Target, an HPr-rel-A system PqqD family protein from an unclassified Flavobacterium: MKLNRSLAISDNGFIFNPNTGDSFSVNDLGLSILQKIREGNSKKDIVAALCADYNAEKSVIEKDMDEFLKVIRTHQLIEFNDEA

Starting binder, a 118-residue nanobody: QVQLVETGGGLVQPGGSLKLSCAASGSIFRDNEVGWYRQAPGKQRELVATMDRDGNTYSEDSVKGRFTISRDNAKNTVYLQMNSLKPEDTAVYYCNALADESVGLQYWGQGTQVTVSS

The site comprises a target strand (D22 to S25), the loop after it (V26, N27), helical L29 and G30, and a helical face running from D64 to H75, followed by Q76 and L77. The nanobody meets it mainly through CDR3 and the adjoining framework residue W108, with binder Q106 and W108 pairing backbones with target S25 and S23. Numbering is sequential along each chain and follows no antibody scheme. All structures and binding outcomes here are computed predictions, not measurements.

The first candidate carries V103Q and G104I. Binder V103 hydrogen-bonds through its backbone to target N27 and packs against L29, G30 and F68, while G104 only grazes target S25 to N27. Together the mutations sharply lower predicted affinity, and no reliable bound structure emerges. The larger side chains may crowd the loop, but their effects cannot be separated.

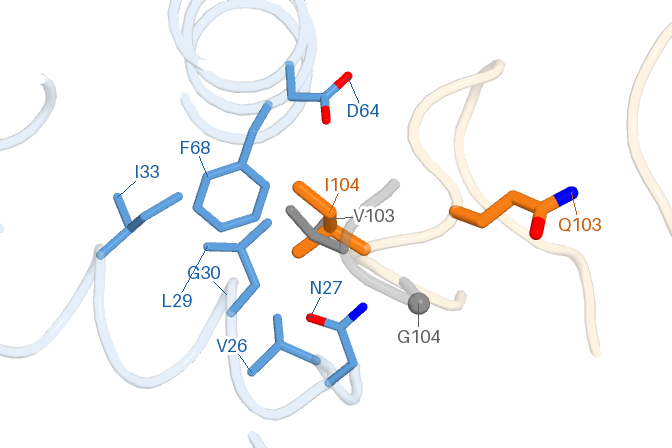
V103Q and G104I near target N27, L29 and F68, with old side chains gray, new ones orange and target residues blue. Here and below, any dashes link polar atoms that lie close in one sampled model; the discussion ignores those that don't recur across predictions.

D100R reverses the charge of a binder aspartate lying close to the likewise negative target E67. The binder with D100R is predicted to fall far short of the current lead, still the starting design. It cannot be placed with confidence. Opposite charges should attract, so arginine's length may be the difficulty.

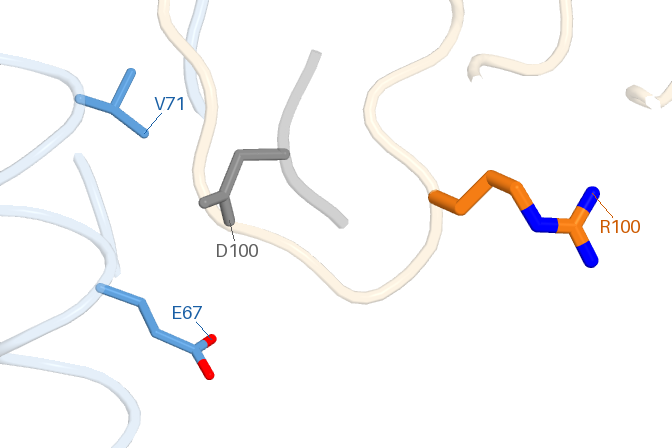
D100R overlaid on the earlier pose, beside target E67 and V71.

S102K lengthens a CDR3 residue that makes a backbone hydrogen bond with target N27. With S102K, the modelled binder appears to bind about as tightly, and the mutation is not kept. Lysine retains that bond and adds packing and a salt bridge with target D64. The cost of desolvating and ordering it may cancel the gain.

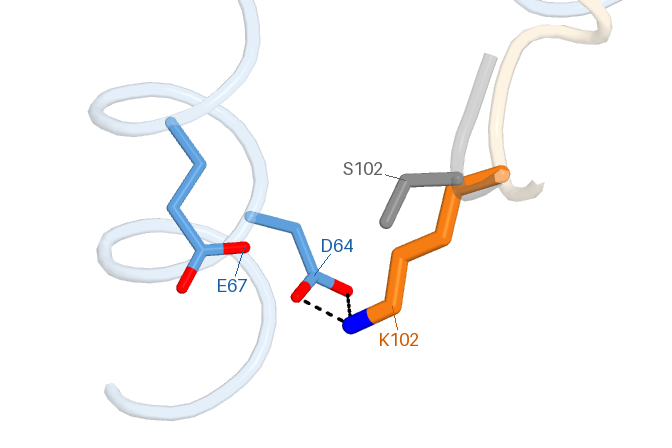
S102K with target D64 and E67.

V103A trims the valine resting on target L29, G30 and F68. Against the current lead, this variant wins on predicted affinity and takes its place. Alanine keeps the backbone pairing with target N27 and the F68 contact, but leaves L29 and G30. Binder D100 now reaches target F68, S102 bonds to target D64, and Q1 bonds to target H75 as Y107 releases it. A smaller residue may let the loop settle better against the helix.

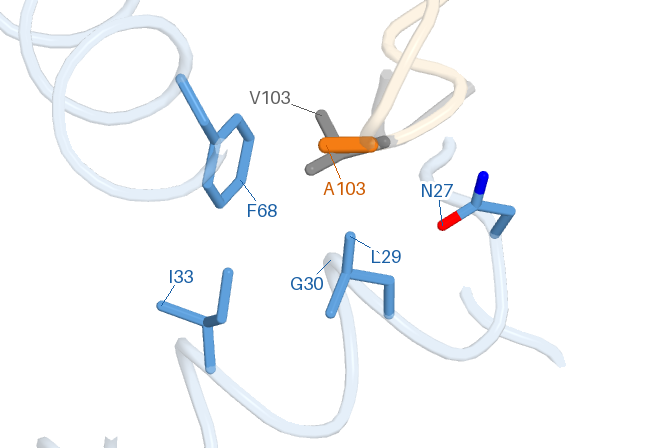
V103A with target N27, L29, G30 and F68.

D100G removes the side chain that sits near target E67 and touches F68. For this binder, the mutation is predicted to hinder binding severely. No dependable pose results. Lost packing or added loop flexibility may outweigh any relief from charge repulsion.

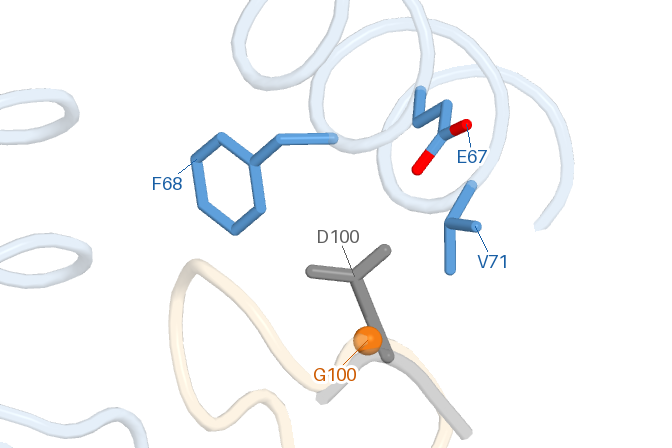
D100G with target E67, F68 and V71.

L105F enlarges the CDR3 leucine lying among target F24, F68, V71 and L77. So mutated, the binder is expected to bind more strongly, and it becomes the current lead. Phenylalanine keeps those partners and adds target V26 and I72, while binder Y107 regains target H75 and Q1 loses its bond there. The ring probably fills the hydrophobic pocket between strand and helix more completely.

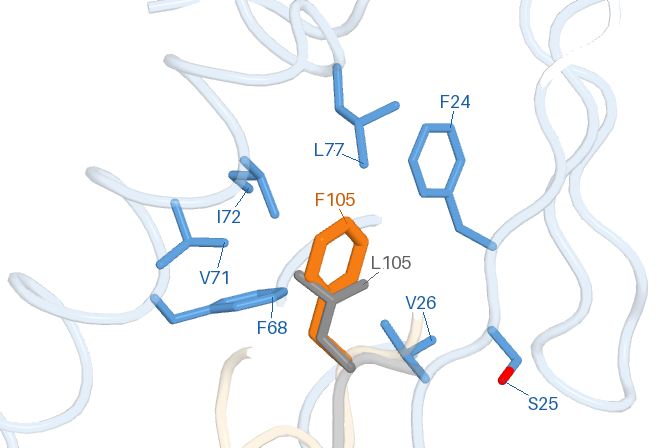
L105F among target F24, V26, F68, V71, I72 and L77.

E101M and G104N alter two CDR3 residues that only brush the target around N27. The pair greatly lowers computed affinity, leaving no trustworthy complex. G104 has again been replaced, so the loop may need glycine's backbone freedom, though E101M could also be responsible.

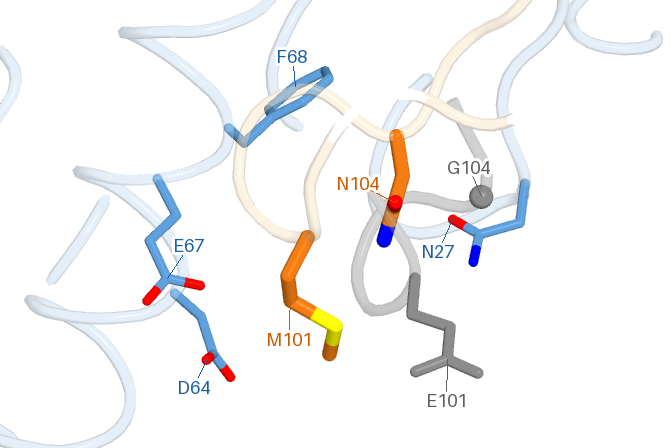
E101M and G104N overlaid on the earlier pose, near target N27, D64, E67 and F68.

D100I, A103W and F105H change three binder residues that all touch target F68. This candidate is predicted to underperform the current lead by a wide margin, and its placement is uncertain. Tryptophan may be too bulky at 103 and histidine too polar for the pocket, but no mutation is isolated.

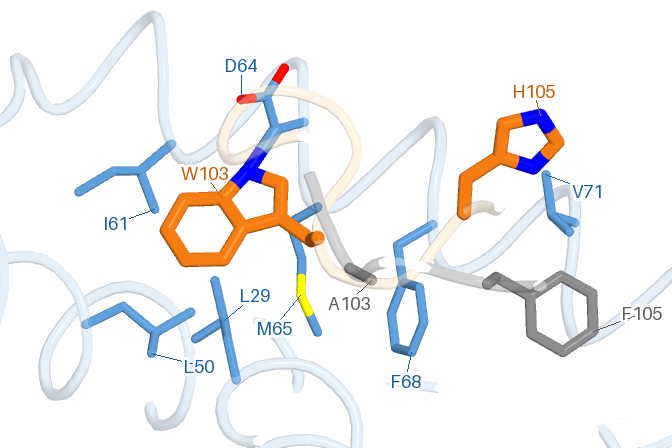
A103W and F105H with target L29, D64, F68 and V71.

The next candidate combines A99Y, A103L and F105L. Binder A99 scarcely reaches target V71, A103 meets target N27 and F68, and F105 occupies the pocket. With these mutations, the modelled binder appears to bind far less tightly. Y99 bonds to target E67 and packs against V71, and L103 reaches target L29, but L105 holds only target F24 and V71. Binder D100 also loses target F68, and S102 its bond to target D64. The new contacts seem a poor trade for the lost ones.

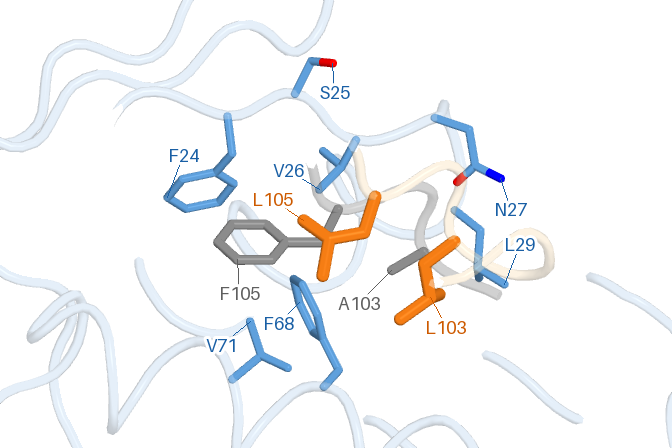
A103L and F105L with target F24, N27, L29, F68 and V71.

D100R is tried again, now alongside A103 and F105, where the aspartate lies by target E67 and touches F68. Against the current lead, the variant loses heavily on predicted affinity. Again no credible pose forms, suggesting that a complementary charge is not enough here.

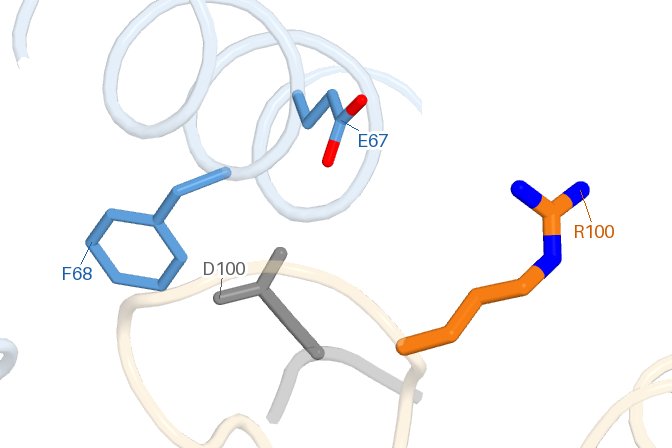
D100R overlaid on the earlier pose, beside target E67 and F68.

D100H, Q106R and Y107S come together. Binder D100 adjoins target E67 and F68, Q106 pairs backbones with target S25, and Y107 contacts target F24 and H75. For this binder, the set helps predicted binding, and all three are carried forward. H100 hydrogen-bonds to target D64 and to the backbone of D64 and F68, and packs against E67 and F68. R106 preserves the strand pairing, S107 keeps only target F24, and F105 picks up target H75. Exchanging repulsion for hydrogen bonds at 100 is a plausible cause, although the credit belongs to the set.

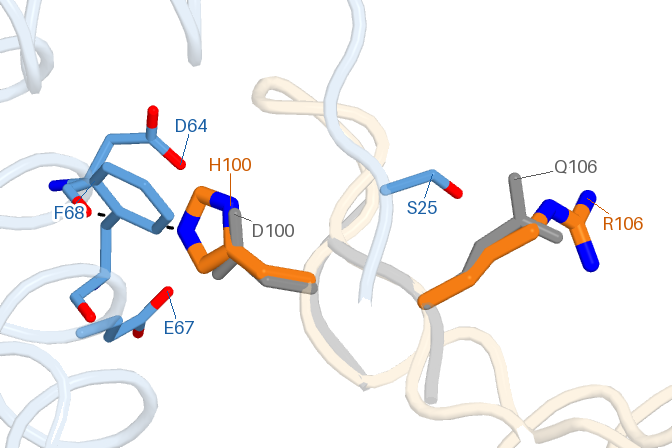
D100H and Q106R with target S25, D64, E67 and F68.

A103V and F105L restore the starting residues at two positions, one beside target N27 and F68 and the other in the pocket. So mutated, the binder is expected to bind less strongly. Valine recovers target L29 and G30, while leucine gives up target I72, H75 and L77. The result agrees with the earlier single mutations at both positions.

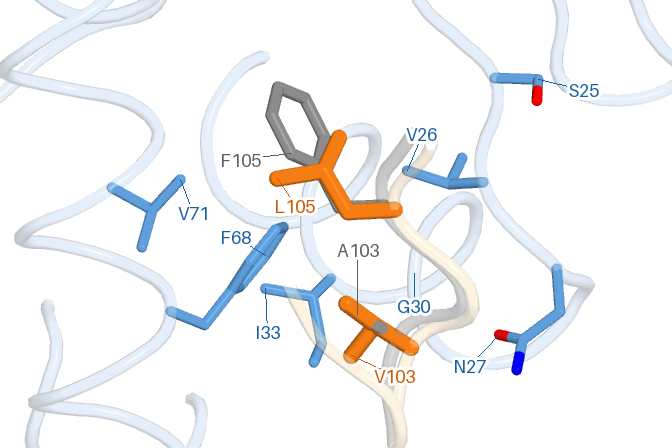
A103V and F105L with target V26, N27, G30, F68 and V71.

F105L and R106H change the pocket residue and its neighbor, which pairs with target S25. The combination lowers predicted affinity steeply. Leucine again loses target I72, H75 and L77, while H106 keeps the backbone bond. As in the preceding candidate, binder Q3 loses a hydrogen bond to target D22. The contacts do not explain why this drop is larger.

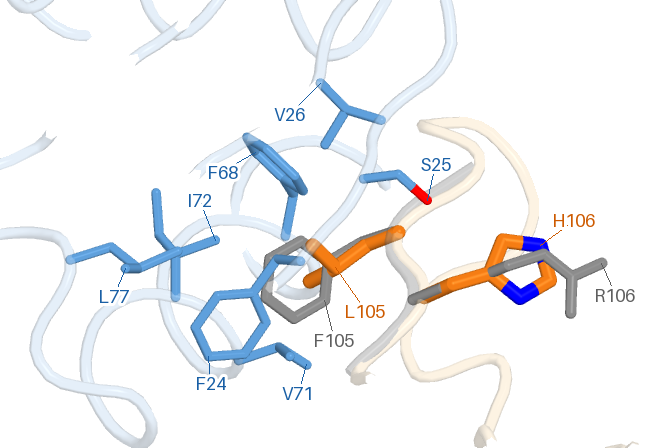
F105L and R106H with target F24, S25, F68, I72 and L77.

G104S and F105Y give a side chain to the glycine skimming target S25 to N27 and a hydroxyl to the ring in the pocket. This binder is predicted to trail the current lead badly, with no well-defined pose. Either burying a hydroxyl among nonpolar residues or losing the glycine could account for it.

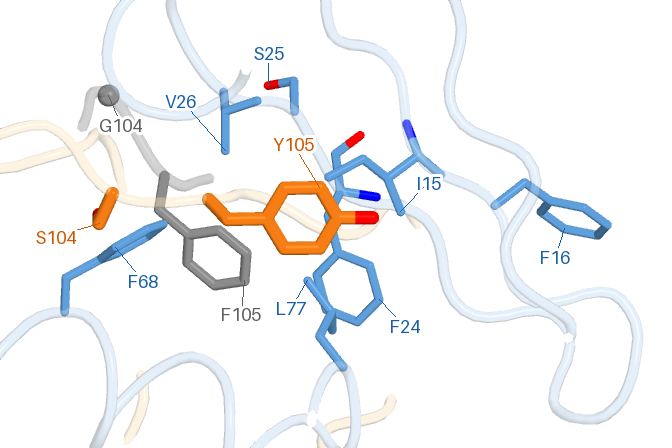
G104S and F105Y overlaid on the earlier pose, near target F24, V26, F68 and L77.

D31A alters a binder CDR1 residue with no stable target contact, and A99L extends a CDR3 residue just within reach of target V71. With both, the modelled binder appears to bind more tightly and becomes the current lead. L99 packs against target V71 and H75, and binder Q1 and V2 also engage H75. Binder A31 still makes no lasting contact, so added hydrophobic packing at 99 is the likelier cause, though it is not tested alone.

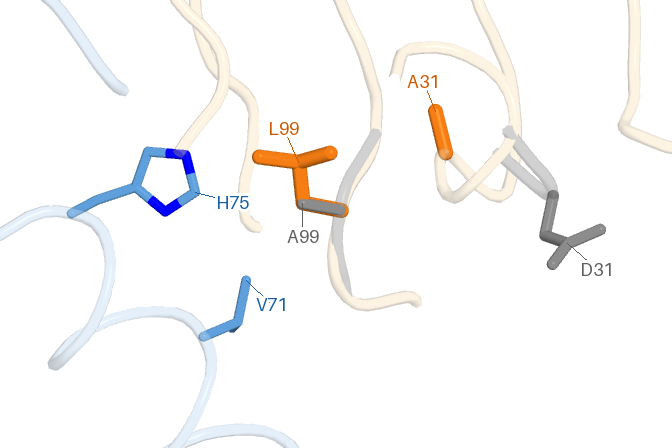
D31A and A99L, with target V71 and H75.

L99F, F105E and S107G change the binder residues that cover target V71 and H75, fill the pocket and touch target F24, respectively. Against the current lead, the variant loses decisively on computed affinity and cannot be positioned reliably. A carboxylate in the hydrophobic pocket is probably costly, and the other mutations may contribute.

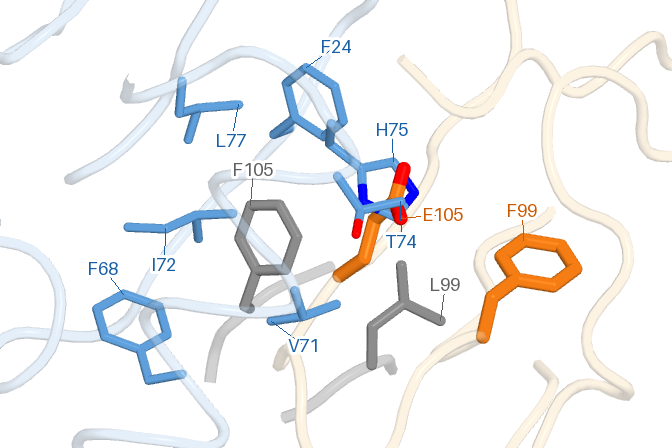
L99F and F105E overlaid on the earlier pose, near target F24, F68, V71 and H75.

F105L alone replaces the ring contacting target F24, V26, F68, V71, I72, H75 and L77. For this binder, the mutation hinders predicted binding. Leucine no longer reaches target I72, H75 or L77, which supports the inference that phenylalanine fits the pocket more fully.

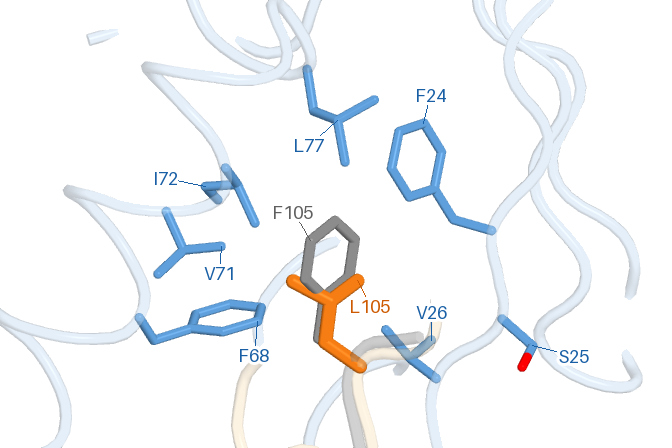
F105L among target F24, V26, F68, V71, I72 and L77.

The best design carries D31A, A99L, D100H, V103A, L105F, Q106R and Y107S. Its interface is modelled with confidence, and it is predicted to bind far better than the starting nanobody.

Final binder: QVQLVETGGGLVQPGGSLKLSCAASGSIFRANEVGWYRQAPGKQRELVATMDRDGNTYSEDSVKGRFTISRDNAKNTVYLQMNSLKPEDTAVYYCNALLHESAGFRSWGQGTQVTVSS

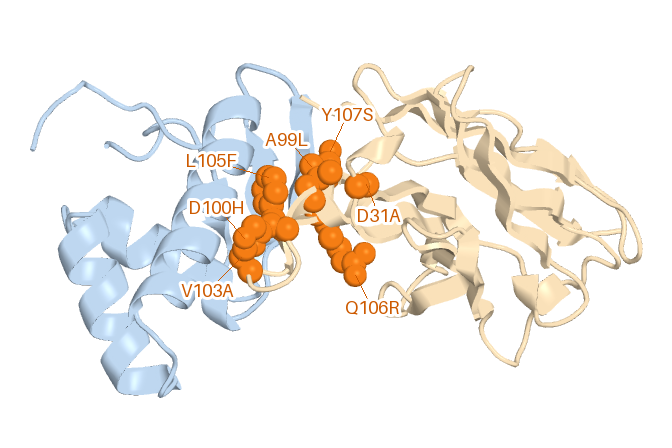
The final complex, with the target pale blue, the binder pale orange and side chains that differ from the start as orange spheres.

For this target, the predictions favor a CDR3 that pairs with the strand while packing against the helix. The best-supported choices, each tested alone, are phenylalanine at binder 105, filling the pocket between target F24 and F68, and a small alanine at 103 beside target N27. Histidine at 100, bonding to target D64, and leucine at 99, covering target V71 and H75, are favored as parts of combinations. Binder S102 adds hydrogen bonds to target N27 and D64, while 106 and W108 hold the strand through their backbones.

The predictions disfavor arginine or glycine at binder 100 and the smaller leucine at 105. Candidates with polar or charged residues at 105, large residues at 103 or a replacement for G104 also fare poorly, although each carries other mutations too. Extra contacts, even a salt bridge, do not by themselves ensure better predicted binding.